# Side-chain preferences of a minibinder for a TetR-type protein

The target is an HTH tetR-type domain-containing protein, or possibly one domain of it, and the binder is a 73-residue minibinder.

Target sequence: MSRIESAAATRRALLDDAAALLDAGGPDAVTLREVGARSGVSRGAPYRHFTNKESLLTAVAAEGWERIGDQMHTLRTDSAASPVDTLRAALLVLITVSREQPHLYRLMFSAPEGDPTAVVRAAQRGCDEFSAIVAVVVGEQRAQSCSAILLTGAHGAAGLETSGLLHTDKWHTTADELIDALIATVTADERA

Starting binder sequence: MSERAEEVFEAFVRRVAAARRQGRPFDPEAFAAGYSDDDLDELEAILEHYFFPYPDFIRAKEGMLALIRERKS

Computed backbone of the complex, before any changes:
Amino acid sequence: MSRIESAAATRRALLDDAAALLDAGGPDAVTLREVGARSGVSRGAPYRHFTNKESLLTAVAAEGWERIGDQMHTLRTDSAASPVDTLRAALLVLITVSREQPHLYRLMFSAPEGDPTAVVRAAQRGCDEFSAIVAVVVGEQRAQSCSAILLTGAHGAAGLETSGLLHTDKWHTTADELIDALIATVTADERA
Amino acid sequence: MSERAEEVFEAFVRRVAAARRQGRPFDPEAFAAGYSDDDLDELEAILEHYFFPYPDFIRAKEGMLALIRERKS
Repeated sequence: MSRIESAAATRRALLDDAAALLDAGGPDAVTLREVGARSGVSRGAPYRHFTNKESLLTAVAAEGWERIGDQMHTLRTDSAASPVDTLRAALLVLITVSREQPHLYRLMFSAPEGDPTAVVRAAQRGCDEFSAIVAVVVGEQRAQSCSAILLTGAHGAAGLETSGLLHTDKWHTTADELIDALIATVTADERA
Repeated sequence: MSERAEEVFEAFVRRVAAARRQGRPFDPEAFAAGYSDDDLDELEAILEHYFFPYPDFIRAKEGMLALIRERKS
């Protein structure tokens, strides 16, 4: 069987091209017709894999969460850095997506219009991996609440940075500096 | 997690998405009516620790947990 003709390879190619169109022109640039044309597949192939644009974009969002989860997993299992440095790197994964792929970032945090099952499962896996990284720093009993604080703060920092608000004369800060402050906050709460 | 618990969870997630597509809030009472107490206990166990990055899913989770817990008291 040709690598081009396999169903898994075709689906992968369609997703990669959809992600590229999304990055270049936002969700309005993503259509089944355009993805098919760019992928060099048969005219019917996109419709065999995705019912409509909404399901295609939902699959792109799920892939985004899967990649974050894979990065979190690699960080958690790699013993080269200190626990605090590992936590910092994990938070910067979200900031990096926000900076480099702002359309994907927005799509990932927008309510999916297609079948949400793959998205919510992928997001849960990423959250579990992240929470395990937090637990090494703050302990198991505090991991859930500290994860909520850290993720909330990182998401807010990403949004404010993307909007240009962090670099104003009033705040003179960066998402990186806010991440460092958030980590300092949860590590200072070790008393009791 | 059992195959049945997975099916109930997937049905919950899809029902929340369907309510959004229809411009309606998710109705925990209507959902619960189609499931046994055992099914709802399994769903509670899953939802208790489940992360949703979307406000309508968060509200649906909270409403569903509140309903299940109230029925058990």

The site centers on a target loop, S110 to D115, and the helix after it, which presents hydrophobic P116 and V120 alongside polar R121 and Q124. The binder meets this surface mainly with helix 1 and the loop between helices 3 and 4.

All structures and binding effects described here are computed, not measured. Each step edits the parent sequence, meaning the best design so far, and edits are carried forward only where stated.

## The Q124 contact and helix 1

Step 1 makes H49N in binder helix 3, where the histidine's backbone hydrogen-bonds to target Q124. The prediction flags little change in affinity. N49 bonds to target Q144 instead, so one polar contact may simply replace another.

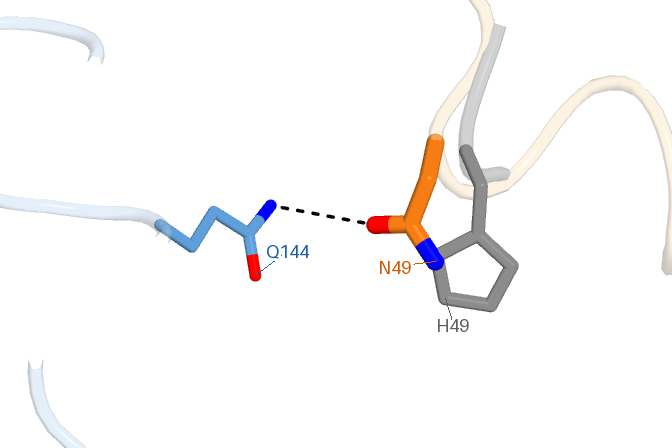
H49N beside target Q144, with the old side chain in gray, the new one in orange and the target in blue. The close-ups each come from a single predicted structure, whose polar contacts are dashed; a bond that most other predictions lack is treated as absent in the text.

Step 2 makes V13N+R20I+R21N in helix 1. V13 rests on target P116 and V120, R20 meets target A111 and hydrogen-bonds to the P112 backbone, and R21 grazes target E113 and G114. As modeled, the combination appears to impair binding. The variant cannot be placed reliably on the target. A polar asparagine may suit the hydrophobic patch poorly, but its effect is not isolated.

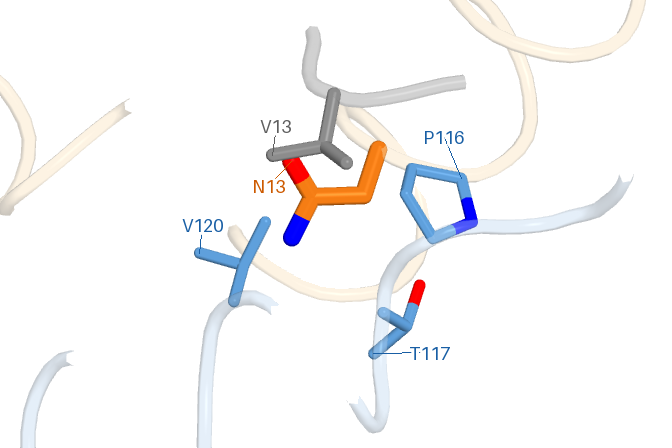
V13N with target P116, T117 and V120.

Step 3, R14A, shortens a helix 1 arginine that lies against target D115 and forms a salt bridge with it. Predicted binding is down relative to the parent sequence. No dependable bound arrangement emerges, but alanine has neither charge nor reach, which suggests that pairing with D115 helps seat the helix.

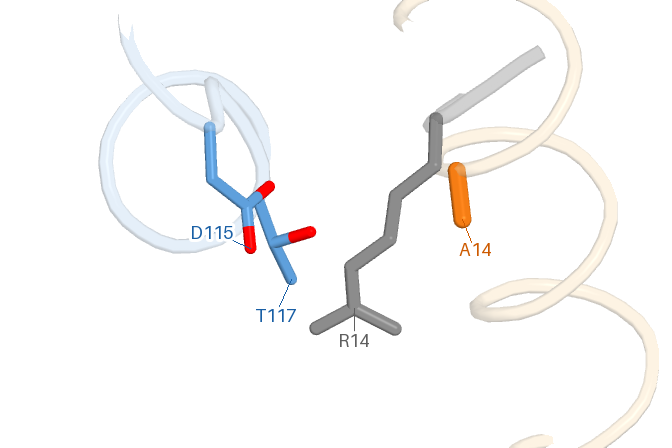
R14A with target D115 and T117.

## The binder loop and its neighbors

Step 4 makes F9W+R14M+F51L. F9 touches target V120 and R14 pairs with target D115, while F51, in the binder loop, contacts target A123 and C127 and bonds through its backbone to Q124. Placed in the parent sequence, these edits seem unfavorable to computed binding. The new contacts are uncertain. Losing the R14 charge could be enough, so the other edits cannot be judged.

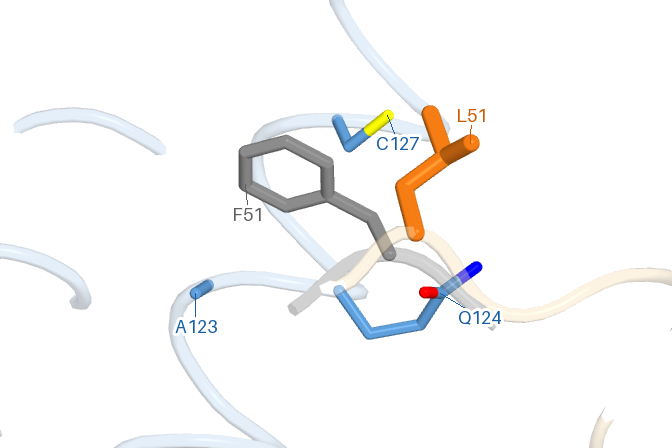
F51L, with the variant laid onto the earlier design's pose, beside target A123, Q124 and C127.

Step 5 makes E10Y+A17Y+Y50M. E10 touches target T117 and forms a salt bridge with R121, A17 sits on target P116, and Y50 meets target V120 and Q124, hydrogen-bonding to the V120 backbone. The variant is predicted to bind on par with the parent sequence.

Y10 still touches target T117 and R121, and Y17 covers target G114 to P116 while bonding to the E113 backbone. The binder's E48 backbone also bonds to target Q144. However, M50 only skims target Q124, and the binder loop loses contact with target A123 along with F51's bond to Q124. Gains and losses plausibly cancel.

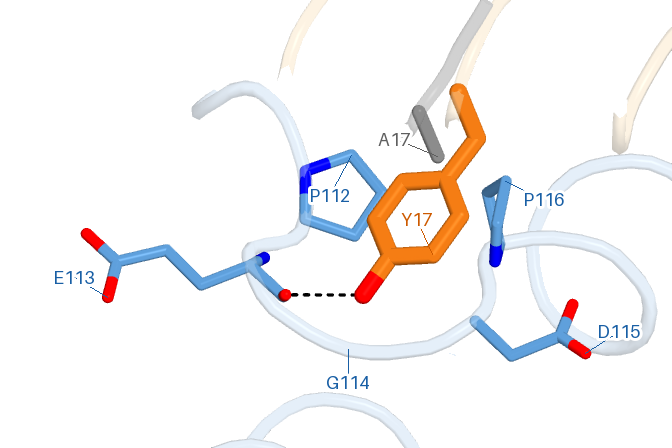
A17Y with target P112 through P116.

Step 6 makes R21Y+F52M+Y54W. R21 grazes target E113 and G114, and F52 rests on target V120. Y54 lies against target F109 to P112 and V119, hydrogen-bonding to the M108 backbone. With the binder so modified, its predicted affinity falls. The modeled complex is too uncertain to show which edit is responsible.

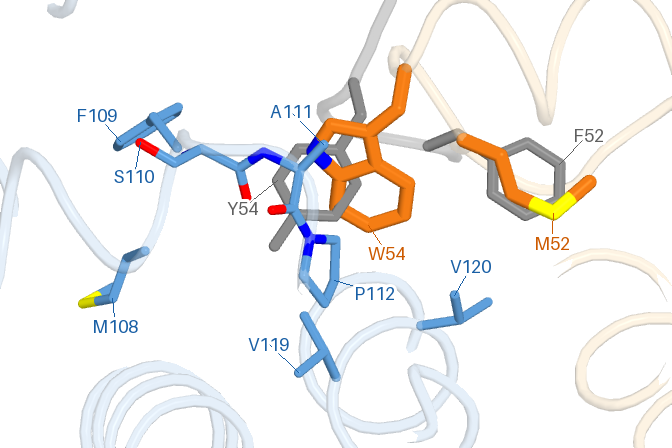
Y54W+F52M with target M108 through P112, V119 and V120.

Step 7 makes Y54W alone, replacing the tyrosine held between the target loop and V119. The prediction flags a large gain in affinity, and this variant becomes the parent sequence.

W54 keeps the tyrosine's contacts, reaches target V120, and hydrogen-bonds to the target backbone at S110 as well as M108. The larger indole probably fills this recess better while still offering a hydrogen-bond donor. Nearby, binder R14 settles onto target P116 and T117, and binder R20 trades its bond to target P112 for a salt bridge with E113. The loss in step 6 therefore seems to involve R21Y, F52M or their interplay with W54.

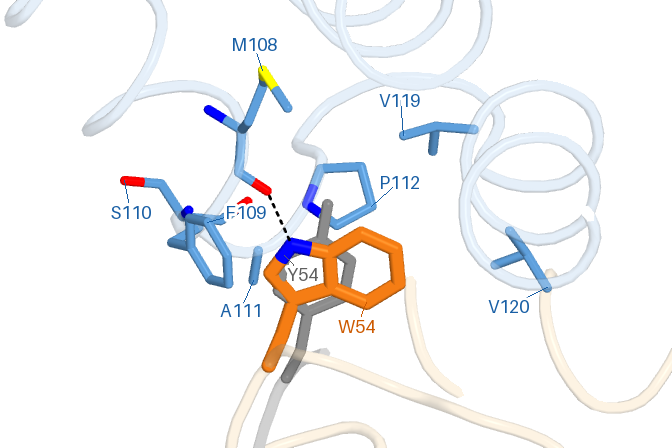
Y54W with target M108 through P112, V119 and V120.

Step 8 makes F9I+R14T+P53V. F9 touches target V120, R14 engages target D115 to T117, and P53 nestles against target W65, F109 and A123. In the model, these edits appear to impair binding severely. I9 has no lasting contact, T14 lacks the salt bridge, and V53 keeps only target W65 and F109. Binder E10, R21 and F51 also lose contacts, and new ones with target Q144 and L151 apparently fail to compensate.

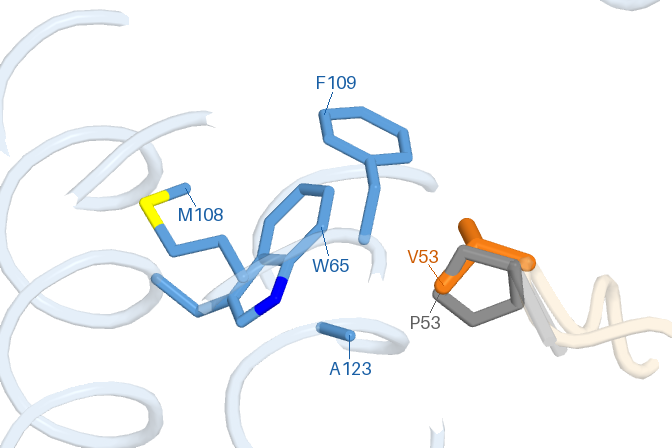
P53V with target W65, M108, F109 and A123.

## The helices around the binder loop

Step 9 makes I46V+H49Q+E62G in helices 3 and 4. Of these residues, only H49 consistently engages the target, through its backbone bond to Q124. Computed binding is down against the parent sequence. Q49 keeps that bond and the others stay off the target, so the contacts do not explain the result. Glycine may destabilize helix 4, or valine may loosen the binder's core.

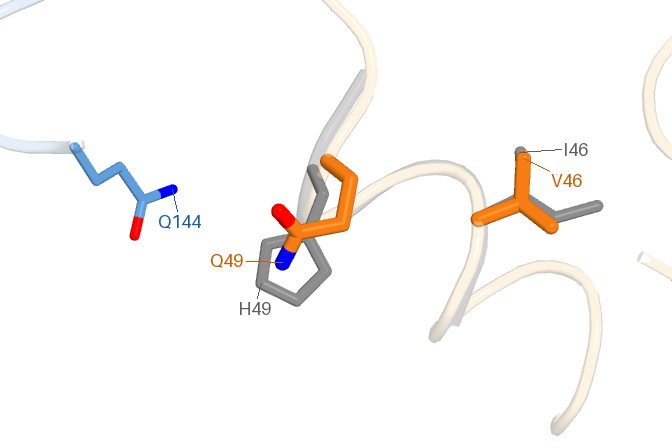
H49Q+I46V with target Q144.

Step 10 makes V13L+Y50M+D56E. V13 touches target P116 and V120, Y50 touches target V120 and Q124, and D56 in helix 4 has no stable target partner. The set seems favorable to predicted binding and is carried into the parent sequence.

L13 lies on target T117 and V120, M50 keeps target Q124, and E56 brushes target A111. Binder R14 shifts its packing from target P116 and T117 to D115, while binder E10 lies less closely against target R121. Longer side chains at 13 and 56 may improve the fit, though no edit can be credited alone.

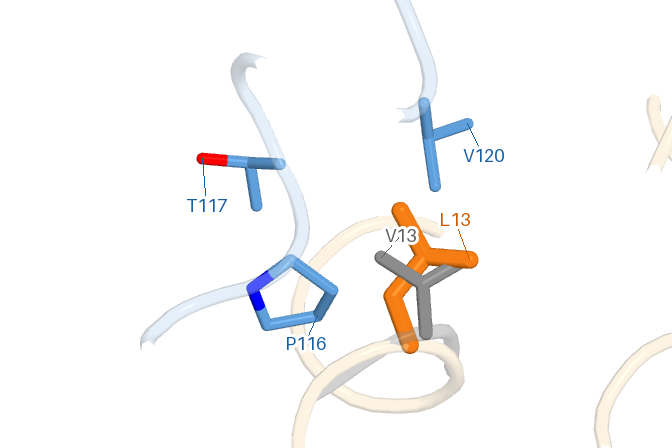
V13L with target P116, T117 and V120.

## The charged contacts along helix 1

Step 11 makes E6S+E10K+R14P. Both glutamates form salt bridges with target R121, E10 also touches target T117, and R14 pairs with target D115. The variant is predicted to be a far poorer binder than the parent sequence. All these salt bridges vanish, leaving only faint contacts from S6 and P14. Besides removing the charge at position 14, proline probably distorts the helix.

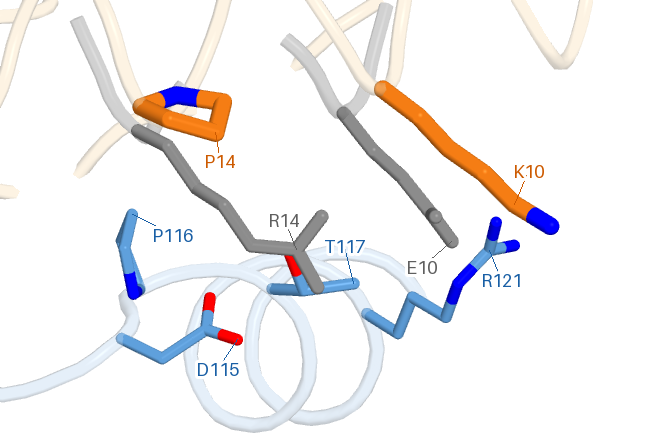
R14P+E10K with target D115, P116, T117 and R121.

Step 12 makes E10T alone, replacing the glutamate that meets target T117 and R121. Under this edit, computed affinity holds steady. T10 only skims those residues, and binder L13 loses target T117. The E10 salt bridge thus looks dispensable, at least while binder E6 pairs with the same arginine.

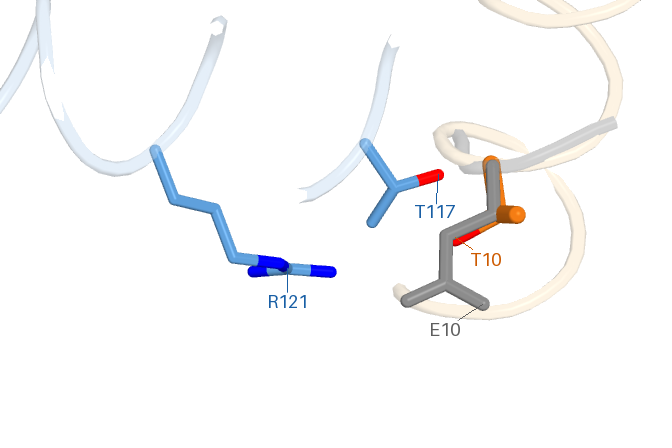
E10T with target T117 and R121.

## The flanks of the site, from E113 to C127

Step 13 makes R14S+R21Y+F57I. R14 pairs with target D115, R21 now hydrogen-bonds to the target E113 backbone, and F57 in helix 4 covers target P112 and P116. The prediction flags a large loss of affinity. No trustworthy complex results. Losing R14 probably contributes, as may removing an aromatic ring well suited to lying against prolines.

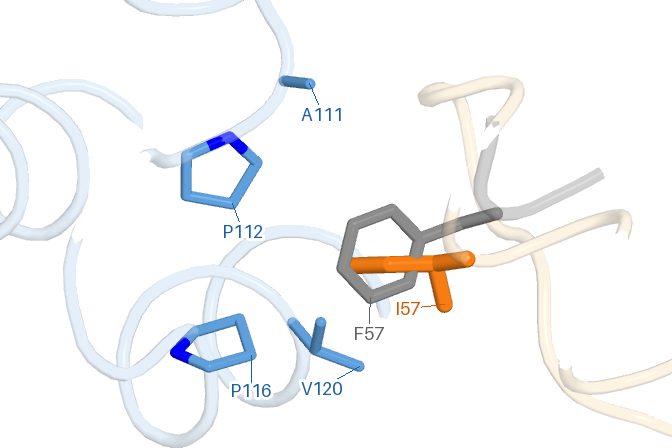
F57I with target A111, P112, P116 and V120.

Step 14 makes E6T+F51P+A66R. E6 pairs with target R121, F51 touches target C127 and bonds through its backbone to Q124, and A66 has no regular target contact. Modeled together, the edits appear to weaken binding greatly. None of the new residues holds a contact, and binder H49 also loses its bond to target Q124. Proline, which restricts the backbone and lacks an amide hydrogen, may reshape the loop, although it is not tested alone.

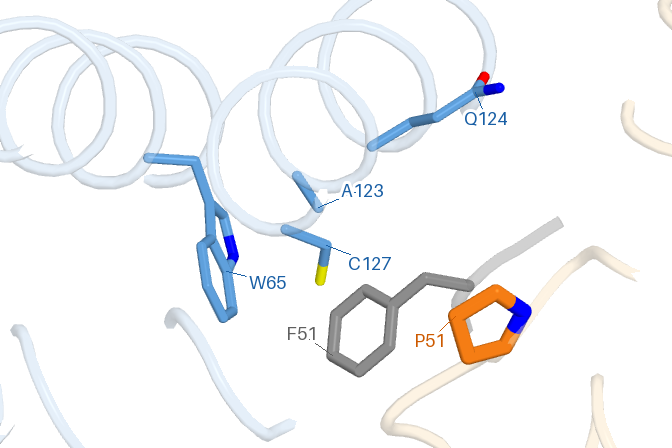
F51P with target W65, A123, Q124 and C127.

Step 15 makes E6R+R20H+H49K. E6 pairs with target R121, R20 touches target A111 and pairs with E113, and the H49 backbone bonds to target Q124. Predicted binding is up, and the variant becomes the parent sequence.

R6 leaves the interface, H20 lies against target A111 and E113, and K49 keeps the backbone bond. Binder R14, R21 and E56 gain packing against target P116, E113 and A111, respectively. A closer fit around the target loop may outweigh the lost salt bridges, but each edit's share is unknown.

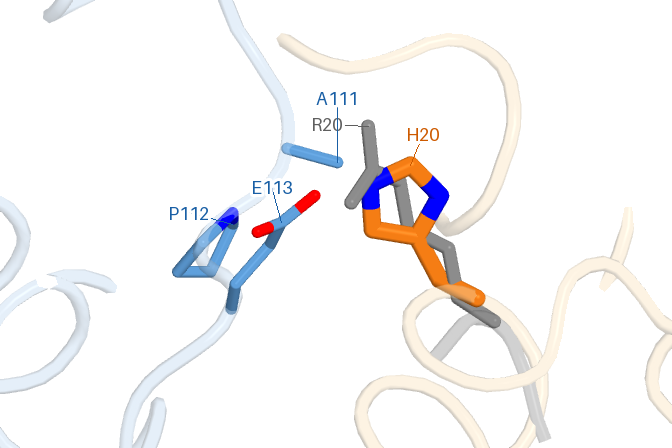
R20H with target A111, P112 and E113.

## The surface around V120

Step 16, M50Y, restores the starting tyrosine where methionine touches target Q124. The edit seems inconsequential for modeled binding. Y50 adds contact with target V120, but either large side chain appears adequate here.

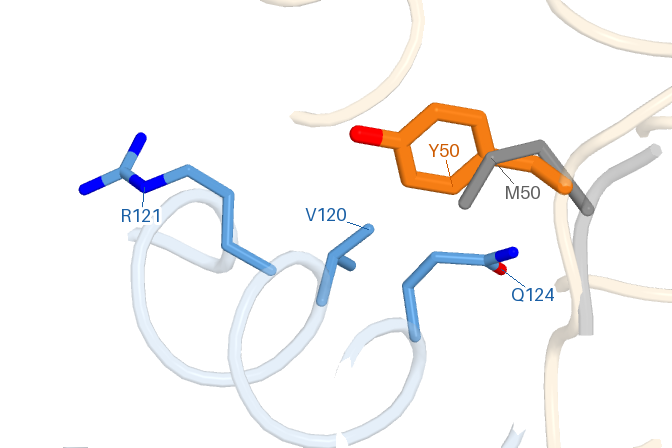
M50Y with target V120, R121 and Q124.

Step 17, L13V, shortens the leucine now resting on target P116, T117 and V120. Binding is expected to be on par with the parent sequence. V13 keeps target P116 and V120, binder F9 regains target V120, and binder R21 loses its packing against target E113. Either aliphatic residue seems to serve. Neither this reversion nor M50Y undoes the predicted gain of step 10, which hints at D56E or a joint effect without establishing either.

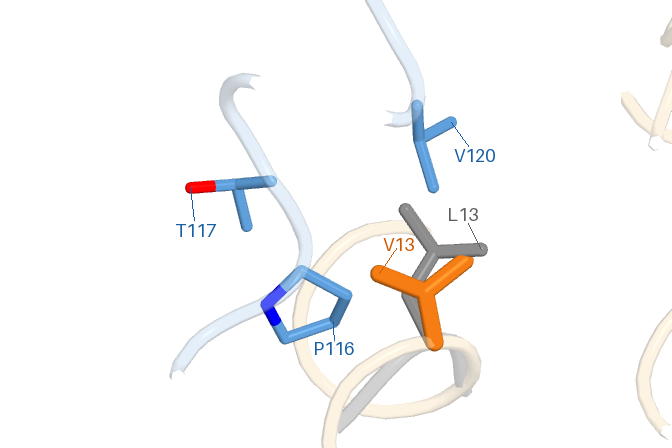
L13V with target P116, T117 and V120.

Step 18, W54D, replaces the tryptophan that spans target F109 to P112, V119 and V120 and bonds to the M108 and S110 backbones. With this edit, predicted affinity falls steeply. D54 touches only target S110 and A111 and loses the hydrogen bonds, although binder F9 regains target V120. A short, charged side chain probably leaves the largely hydrophobic recess unfilled and is costly to bury.

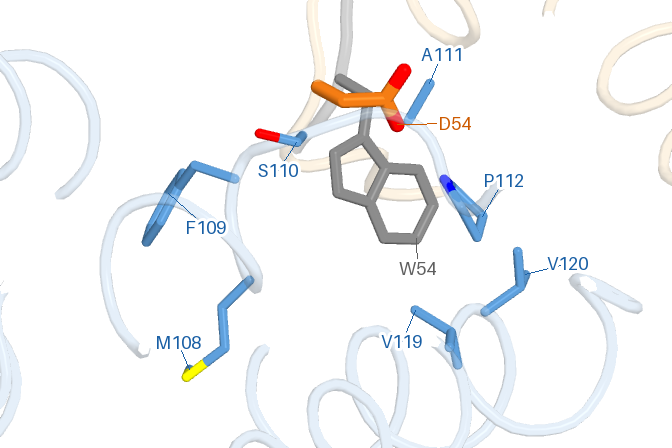
W54D with target M108 through P112, V119 and V120.

## The interface as a whole

The best design overall is that of step 15, which is predicted to bind far better than the start and has a confidently modeled interface. It carries E6R+V13L+R20H+H49K+Y50M+Y54W+D56E.

Final binder sequence: MSERAREVFEAFLRRVAAAHRQGRPFDPEAFAAGYSDDDLDELEAILEKMFFPWPEFIRAKEGMLALIRERKS

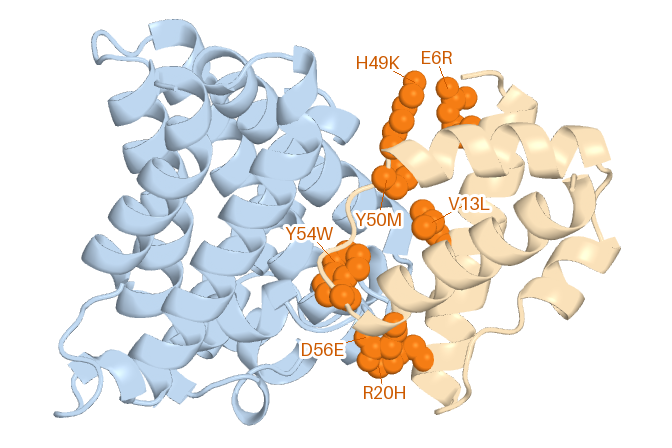
The whole final complex, with the target in pale blue, the binder in pale orange and side chains that differ from the start as orange spheres.

The predictions most clearly favor tryptophan at binder position 54, filling the recess beside the target loop, and arginine at 14, paired with target D115. Single edits support both. Around these anchors they accept valine or leucine at 13 and methionine or tyrosine at 50, while salt bridges to target R121 appear individually dispensable. Binder R6, H20, K49 and E56 are favored only as members of their sets.

On the weaker evidence of combined edits, the predictions also favor keeping the binder's hydrophobic rings: F51 against target C127, F52 against V120, P53 against W65 and F109, and F57 against P112 and P116. They argue against a small acidic residue at 54 and against removing R14. More tentatively, they disfavor a polar residue at 13, tyrosine at 21, proline at 14 or 51, and glycine within helix 4.